The site on this Marinoscillum acylphosphatase posed a mixed chemical problem: an exposed tryptophan lay among glutamates on a β-sheet, beside a hydrophobic stretch of helix. A binder had to cover nonpolar surface while accommodating the charges around it. All structures and binding effects here came from computation, and none was measured.

Target: MALEIRCFGKVQGVFFRASTKNLADDLKLKGWVQNEVEGSVLIHAEGDYKKLAELLEWSKEGPQFAVVNRVESWEAPDEDYPTFEIRQR

Starting nanobody: QLQLQESGPGLVKPSETLSLTCTVSGGLIFLTETYNGWIRQPPGKGLEWIGHIYADGSTNYNPSLENRVTISVDTSKNQFSLKLSSVTAADTAVYYCARESFNLRSGRITDVRGQGTLVTVSS

Structure prediction before any mutation:
């Protein structure tokens, strides 16, 4: 199962993507994280659903200087990524 | 992959409360772009929507049933439930838990339904 998460707020320029990758690697999740043109951060994560739940809970706060105002989350198909990577837009 | 499974008594006496649980496996019960709920099919009749619950805890119920229906969630068990009070023989039906999910990136809508469980209301 894959999970997609979109975070809104002060989430770009605050190391959100780097922090997401570090956590995803620790949780053994695969996928990617990217900045969106409208200022949100979008995450695609694949792996164990309990670990996906941990990532989702973390994303509601994000890293120290982030201000997350709203989170959208939905189920997505697995795309079978071998690693978790930061994507450029 | 994501599956829904109904559980609960198959026989309920008139005037008592019908109580069912739906267990979600292979996925998370609380995602903002999903809702979980219940439908039923009385013998020889079409499907009747009972109600659903969103991630924020808000509910929508079929107006014909709303005085007797409660849908609730137990996040710790990845479950949601149905209580239907003051049952009569008219409430005999196959009950299904159901989930609708919206993928905001792809635009895909996915519907998942349990296998169904027969609940008979009888003396």
């Amino acid at each position: 199962m894959a999970l997609e998460i979109r975070c809104f707020g002060k989430v770009q320029g605050v190391f959100f993507r780097a922090s997401t990758k570090n956590l995803a690697d620790d949780l053994k999740l695969k996928g990617w994280v990217q900045n969106e043109v409208e200022g949100s951060v979008l995450i695609h994560a694949e792996g164990d659903y309990k670990k996906l739940a941990e990532l989702l809970e973390w994303s509601k706060e994000g890293p120290q200087f982030a201000v997350v105002n709203r989170v959208e989350s939905w189920e997505a198909p697995d795309e079978d990524y071998p690693t978790f990577e930061i994507r450029q837009r | 992959q994501l599956q829904l499974q109904e559980s609960g008594p198959g026989l309920v006496k008139p005037s008592e409360t019908l109580s069912l649980t739906c267990t979600v496996s292979g996925g998370l019960i609380f995602l903002t772009e999903t809702y979980n709920g219940w439908i039923r099919q009385p013998p020889g009749k079409g499907l009747e929507w009972i109600g659903h619950i969103y991630a924020d805890g808000s509910t929508n119920y079929n107006p014909s049933l709303e005085n007797r229906v409660t849908i609730s969630v137990d996040t710790s068990k990845n479950q949601f439930s149905l209580k239907l009070s003051s049952v009569t023989a008219a409430d005999t039906a196959v009950y299904y838990c159901a989930r609708e999910s919206f993928n905001l990136r792809s635009g895909r809508i996915t519907d998942v339904r349990g296998q169904g469980t027969l609940v008979t209301v009888s003396s």

Numbering ran sequentially along each chain. At the start, the binder's CDR1 lay along target strand residues E72 to E75, with binder L28 reaching the helix. CDR3 met target W74 and the nearby glutamates. Each candidate carried replacements in the best binder so far, called the parent.

G27S+R99L was expected to reduce affinity sharply. Binder G27 had only grazed target M1 and Y49, whereas R99 had formed a salt bridge with target E75. The candidate had no reliable placement on the target. Leucine cannot pair with a carboxylate, a plausible cause, although losing the flexible glycine may also have mattered.

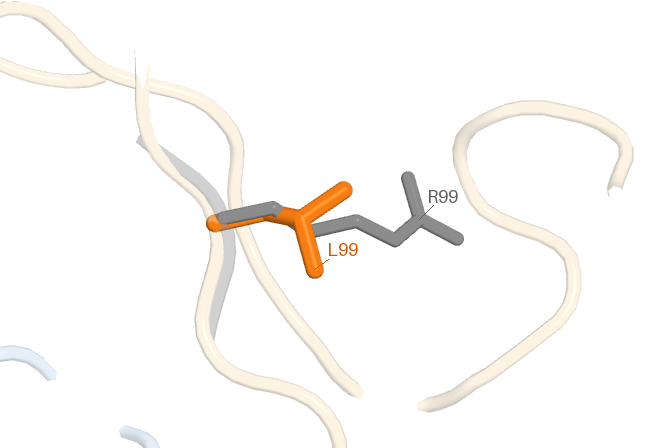
R99L with the old binder overlaid on the new pose; close-ups show old side chains in gray, new ones in orange and target residues, when near enough, in blue. Dashes in these pictures mark polar contacts in a single prediction; some don't hold up in repeat predictions, and the text doesn't count them.

For F102I+R105K, the expectation was reduced affinity. Binder position 102 skimmed target W74 either way. K105 kept arginine's salt bridge to target E4 and its contact with W74, but lost W32 and the bridge to E79. Lysine's compact amine probably could not cover what the broad guanidinium had.

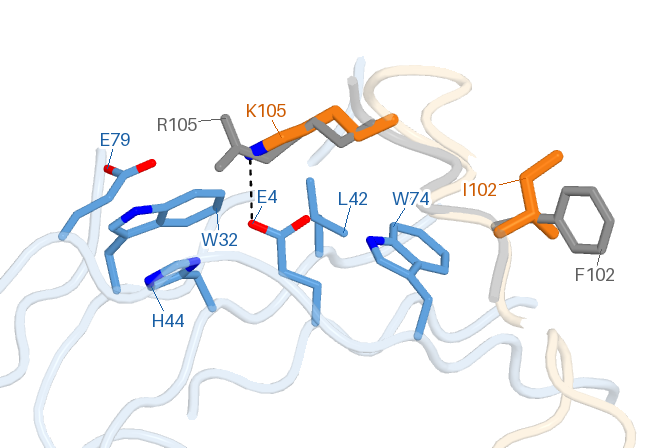
R105K and F102I with target E4, W32, L42, H44, W74 and E79.

Y35R+D111L was expected to enhance affinity and became the parent. Neither position, in CDR1 and CDR3 respectively, touched the target consistently before or after, so contacts did not explain the gain. Both replacements made the binder more positive, which may have suited this acidic site.

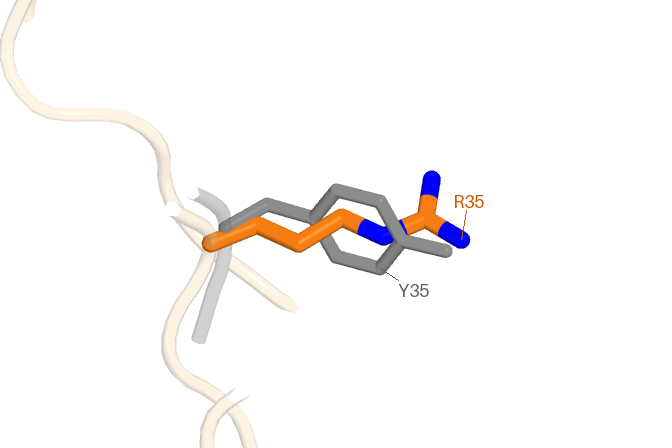
Y35R, with no target residue close enough to draw.

L31T+S101Y brought a large drop in expected affinity. Binder L31 had nestled against target L3, S73, W74 and E75, while S101 had hydrogen-bonded to E75. No dependable pose remained. Threonine offers less hydrophobic surface and tyrosine needs much more room than serine, so either could have spoiled the fit.

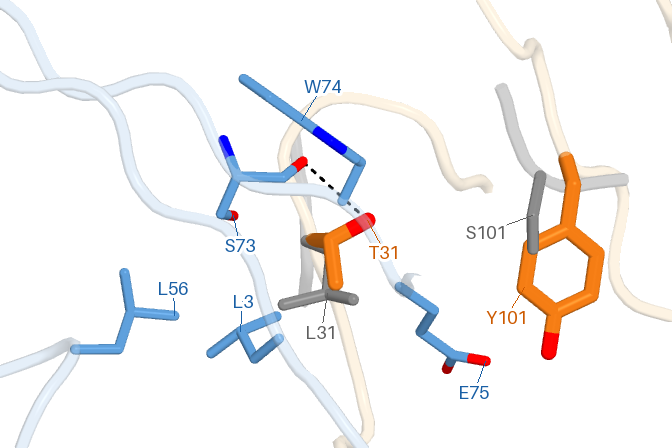
L31T and S101Y with target L3, L56, S73, W74 and E75.

With N103L+L104D, affinity was expected to fall steeply. Binder L103 lost asparagine's hydrogen bond to target W74, and D104 gave up leucine's packing against E72 and W74. The binder shifted: its L28 reached target M1 and E75, but its T32 lost a backbone hydrogen bond to target S73. An aspartate near target E72 was probably repelled.

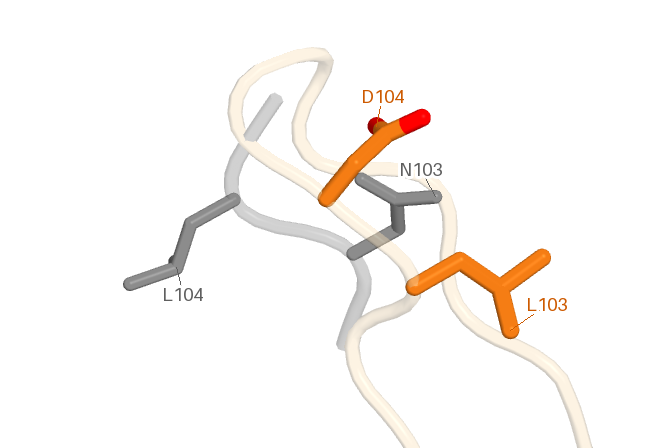
N103L and L104D, with the old binder superimposed on the new pose.

I29L+F102Y left expected affinity about level, and the parent stayed. Binder position 29 made no lasting target contact with either side chain, and Y102 brushed target W74 just as phenylalanine had. These conservative changes apparently lay too far out to matter much.

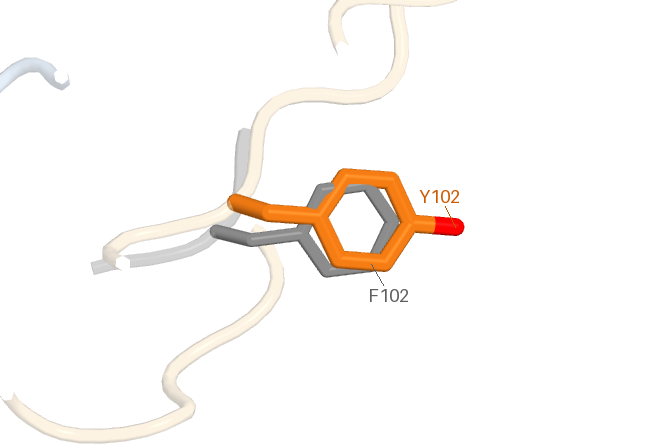
F102Y, with no target residue in drawing range.

A large reduction in affinity was expected from L31N+R99N. The pair removed both the leucine lying between target L3 and W74 and the arginine paired with target E75, and the binder could no longer be placed with confidence. Asparagine supplies neither a hydrophobic surface nor a charge, though the two losses could not be separated.

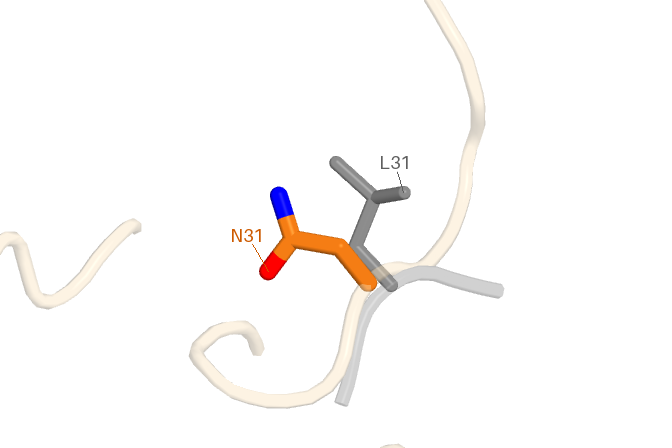
L31N, with the old binder overlaid on the new pose.

L28W+N103S was expected to reduce affinity. In the parent, binder L28 rested on target A53; tryptophan instead reached L3, Y49, L52 and E75 and hydrogen-bonded to the Y49 backbone. Binder S103 kept the hydrogen bond to target W74 but lost asparagine's packing there. That loss, or the cost of fitting a bulky indole, may have outweighed the added contacts.

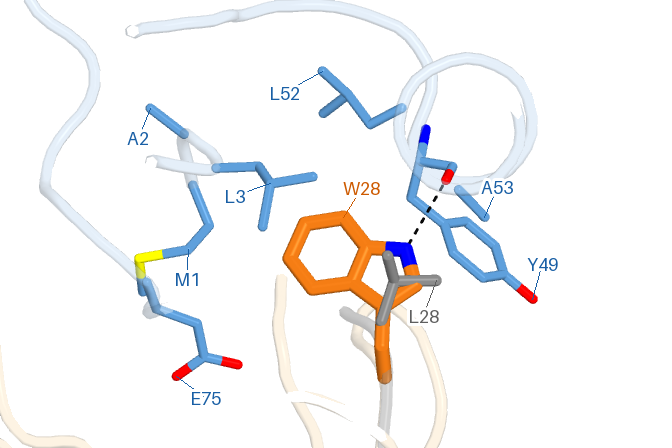
L28W with target M1, A2, L3, Y49, L52, A53 and E75.

E33N+L104F lowered expected affinity greatly. Binder E33 had no stable contact in this parent's model, while N33 made a backbone hydrogen bond with target S73 and lay against W74. F104 retained target W74 but lost E72. These modest changes did not account for so large a penalty.

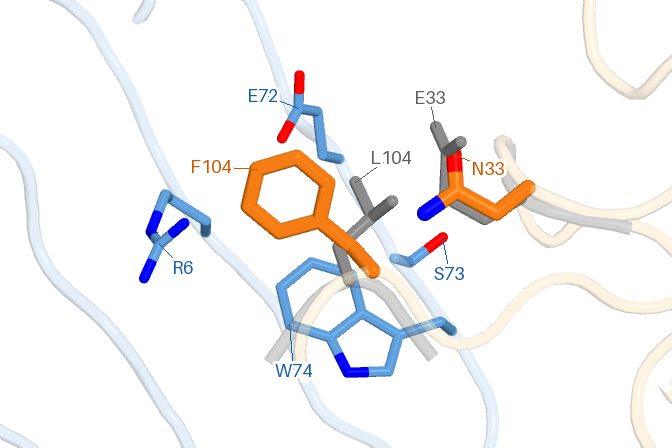
L104F and E33N with target R6, E72, S73 and W74.

Y54K+F102Y was expected to enhance affinity, and both replacements were carried forward. Binder position 54, in CDR2, had no persistent target contact before or after, and position 102 still only grazed target W74. Since F102Y had appeared in a neutral pair, the lysine's charge seemed the likelier contributor, perhaps through attraction at a distance.

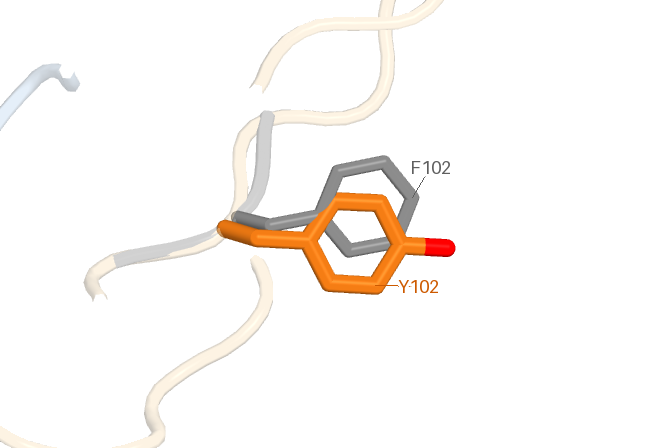
F102Y, with no target residue near enough to show.

For R99H+R105M, expected affinity fell far below the parent's. Binder H99 lost the salt bridge to target E75, and M105 lay on W74 without arginine's bridges to E4 and E79. The pose moved, and the hydrogen bonds from binder S101 to target E75 and from N103 to target W74 disappeared. Largely uncharged side chains seemed poor partners for these glutamates.

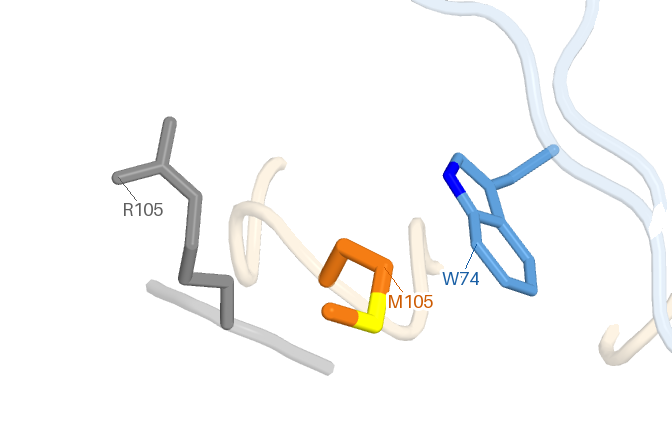
R105M with target W74, the old binder overlaid on the new pose.

L31F+R105D was expected to reduce affinity severely. No credible pose was found. Aspartate put a negative charge where binder R105 had paired with target E4 and E79, making repulsion likely. Phenylalanine kept position 31 hydrophobic but may have been too large for leucine's place beside target L3.

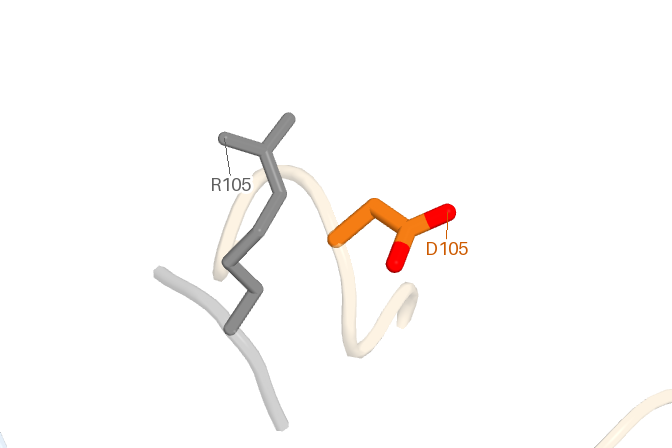
R105D, with the old binder superimposed on the new pose.

T32M+R105I also carried a large expected loss of affinity. Binder T32 had touched target E72 and hydrogen-bonded with S73, partly backbone to backbone; the candidate had no trustworthy binding geometry. Methionine lacks threonine's hydroxyl and its strand-favoring branched shape, while isoleucine could not replace the salt bridges of R105. Either might have sufficed.

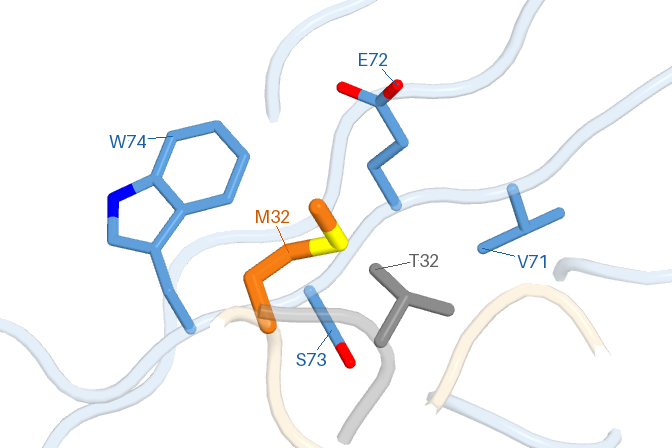
T32M with target V71, E72, S73 and W74.

F30G+L104P made little difference to expected affinity and was not kept. Binder position 30 only skirted target L56 and S73, with or without its ring. P104 held on to target W74 while losing E72, and binder L28 gained target L52. The loop apparently tolerated proline.

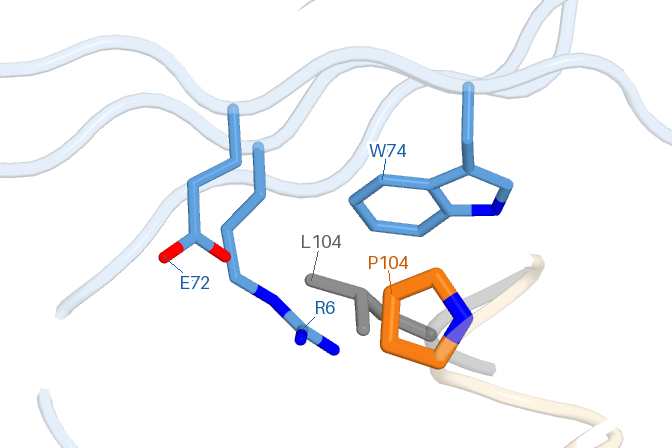
L104P with target R6, E72 and W74.

With L104P+S106T, affinity was expected to stay much the same, so the parent stood. Proline again preserved the contact with target W74 alone. Neither serine nor threonine at binder position 106 engaged the target steadily, consistent with a neutral exchange.

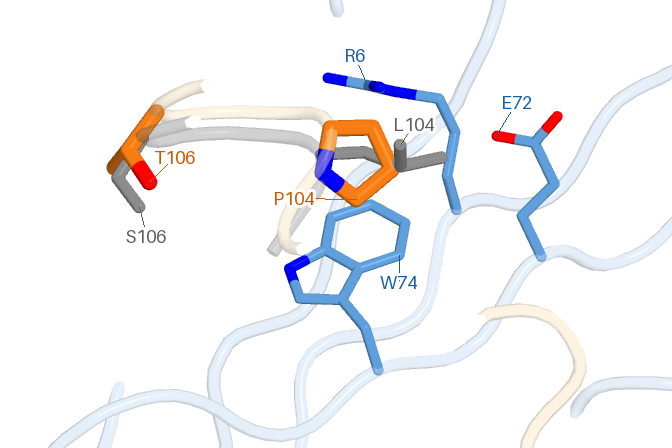
L104P and S106T with target R6, E72 and W74.

Enhanced affinity was expected for E100R+L104P, which became the parent. Binder P104 rested on target W74 and L28 gained target L52, but both features had appeared without benefit before. That pointed toward E100R, although position 100 made no regular contact in either form. Reversing its charge may have improved attraction to the acidic surface.

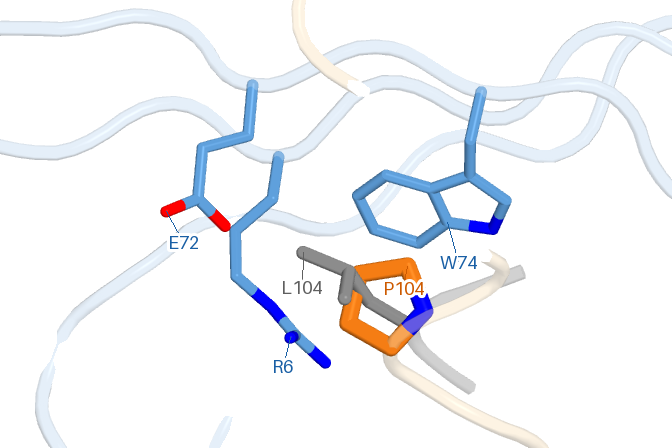
L104P beside target R6, E72 and W74.

L31I+Y102H was expected to reduce affinity. Binder I31 kept target S73, W74 and E75 but lost L3, while position 102 remained at the fringe of W74. Elsewhere, binder F30 gained target L56, and R105 traded target W32 for L42. Leucine's branching may have reached L3 better, though a cost from histidine was not excluded.

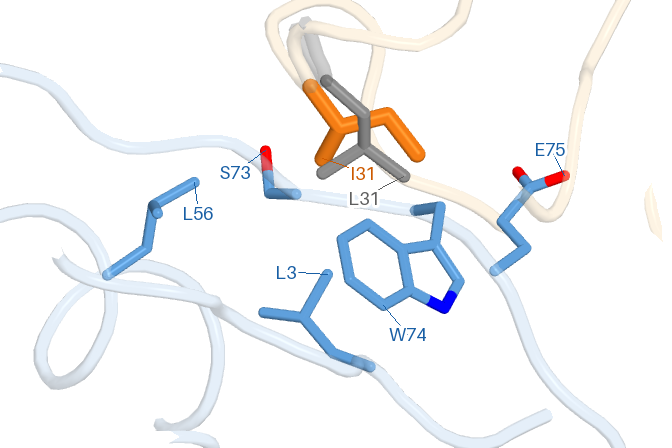
L31I with target L3, L56, S73, W74 and E75.

The best design combined Y35R+Y54K+E100R+F102Y+L104P+D111L. Its expected affinity was far above that of the start, and its interface was predicted with confidence.

Final nanobody: QLQLQESGPGLVKPSETLSLTCTVSGGLIFLTETRNGWIRQPPGKGLEWIGHIKADGSTNYNPSLENRVTISVDTSKNQFSLKLSSVTAADTAVYYCARRSYNPRSGRITLVRGQGTLVTVSS

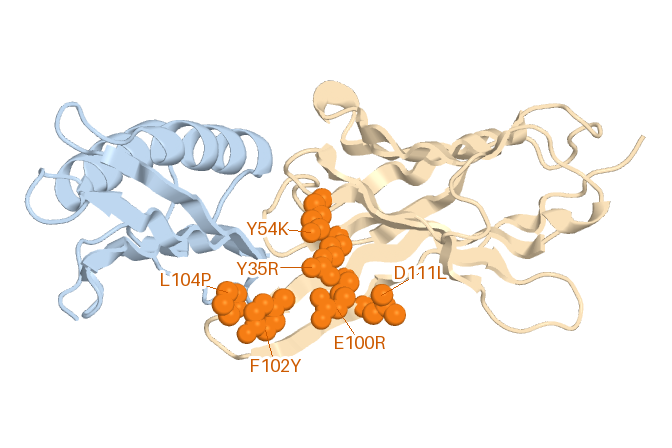
The final complex, with the target pale blue, the binder pale orange and side chains that differ from the start as orange spheres.

Overall, the predictions favored preserving the core contacts while making their surroundings more positive. Every retained pair raised the binder's net charge at positions without stable target contacts, though the electrostatic explanation remained an inference because no replacement was tried alone.

In CDR1, the favored binder had L28 against the target helix, L31 between target L3 and W74, and T32 hydrogen-bonded to target S73, which the backbone of binder E33 also engaged. In CDR3, it had arginines at 99 and 105 for target E75 and E4, a small hydrogen-bonding serine at 101, and N103 with leucine or proline at 104 against target W74. The predictions disfavored pairs that replaced either arginine, even with lysine at 105, altered the shape or polarity of L31, replaced T32 or N103, or put an aromatic ring at 28, 101 or 104. They also argued against placing new acidic side chains opposite the target's glutamates.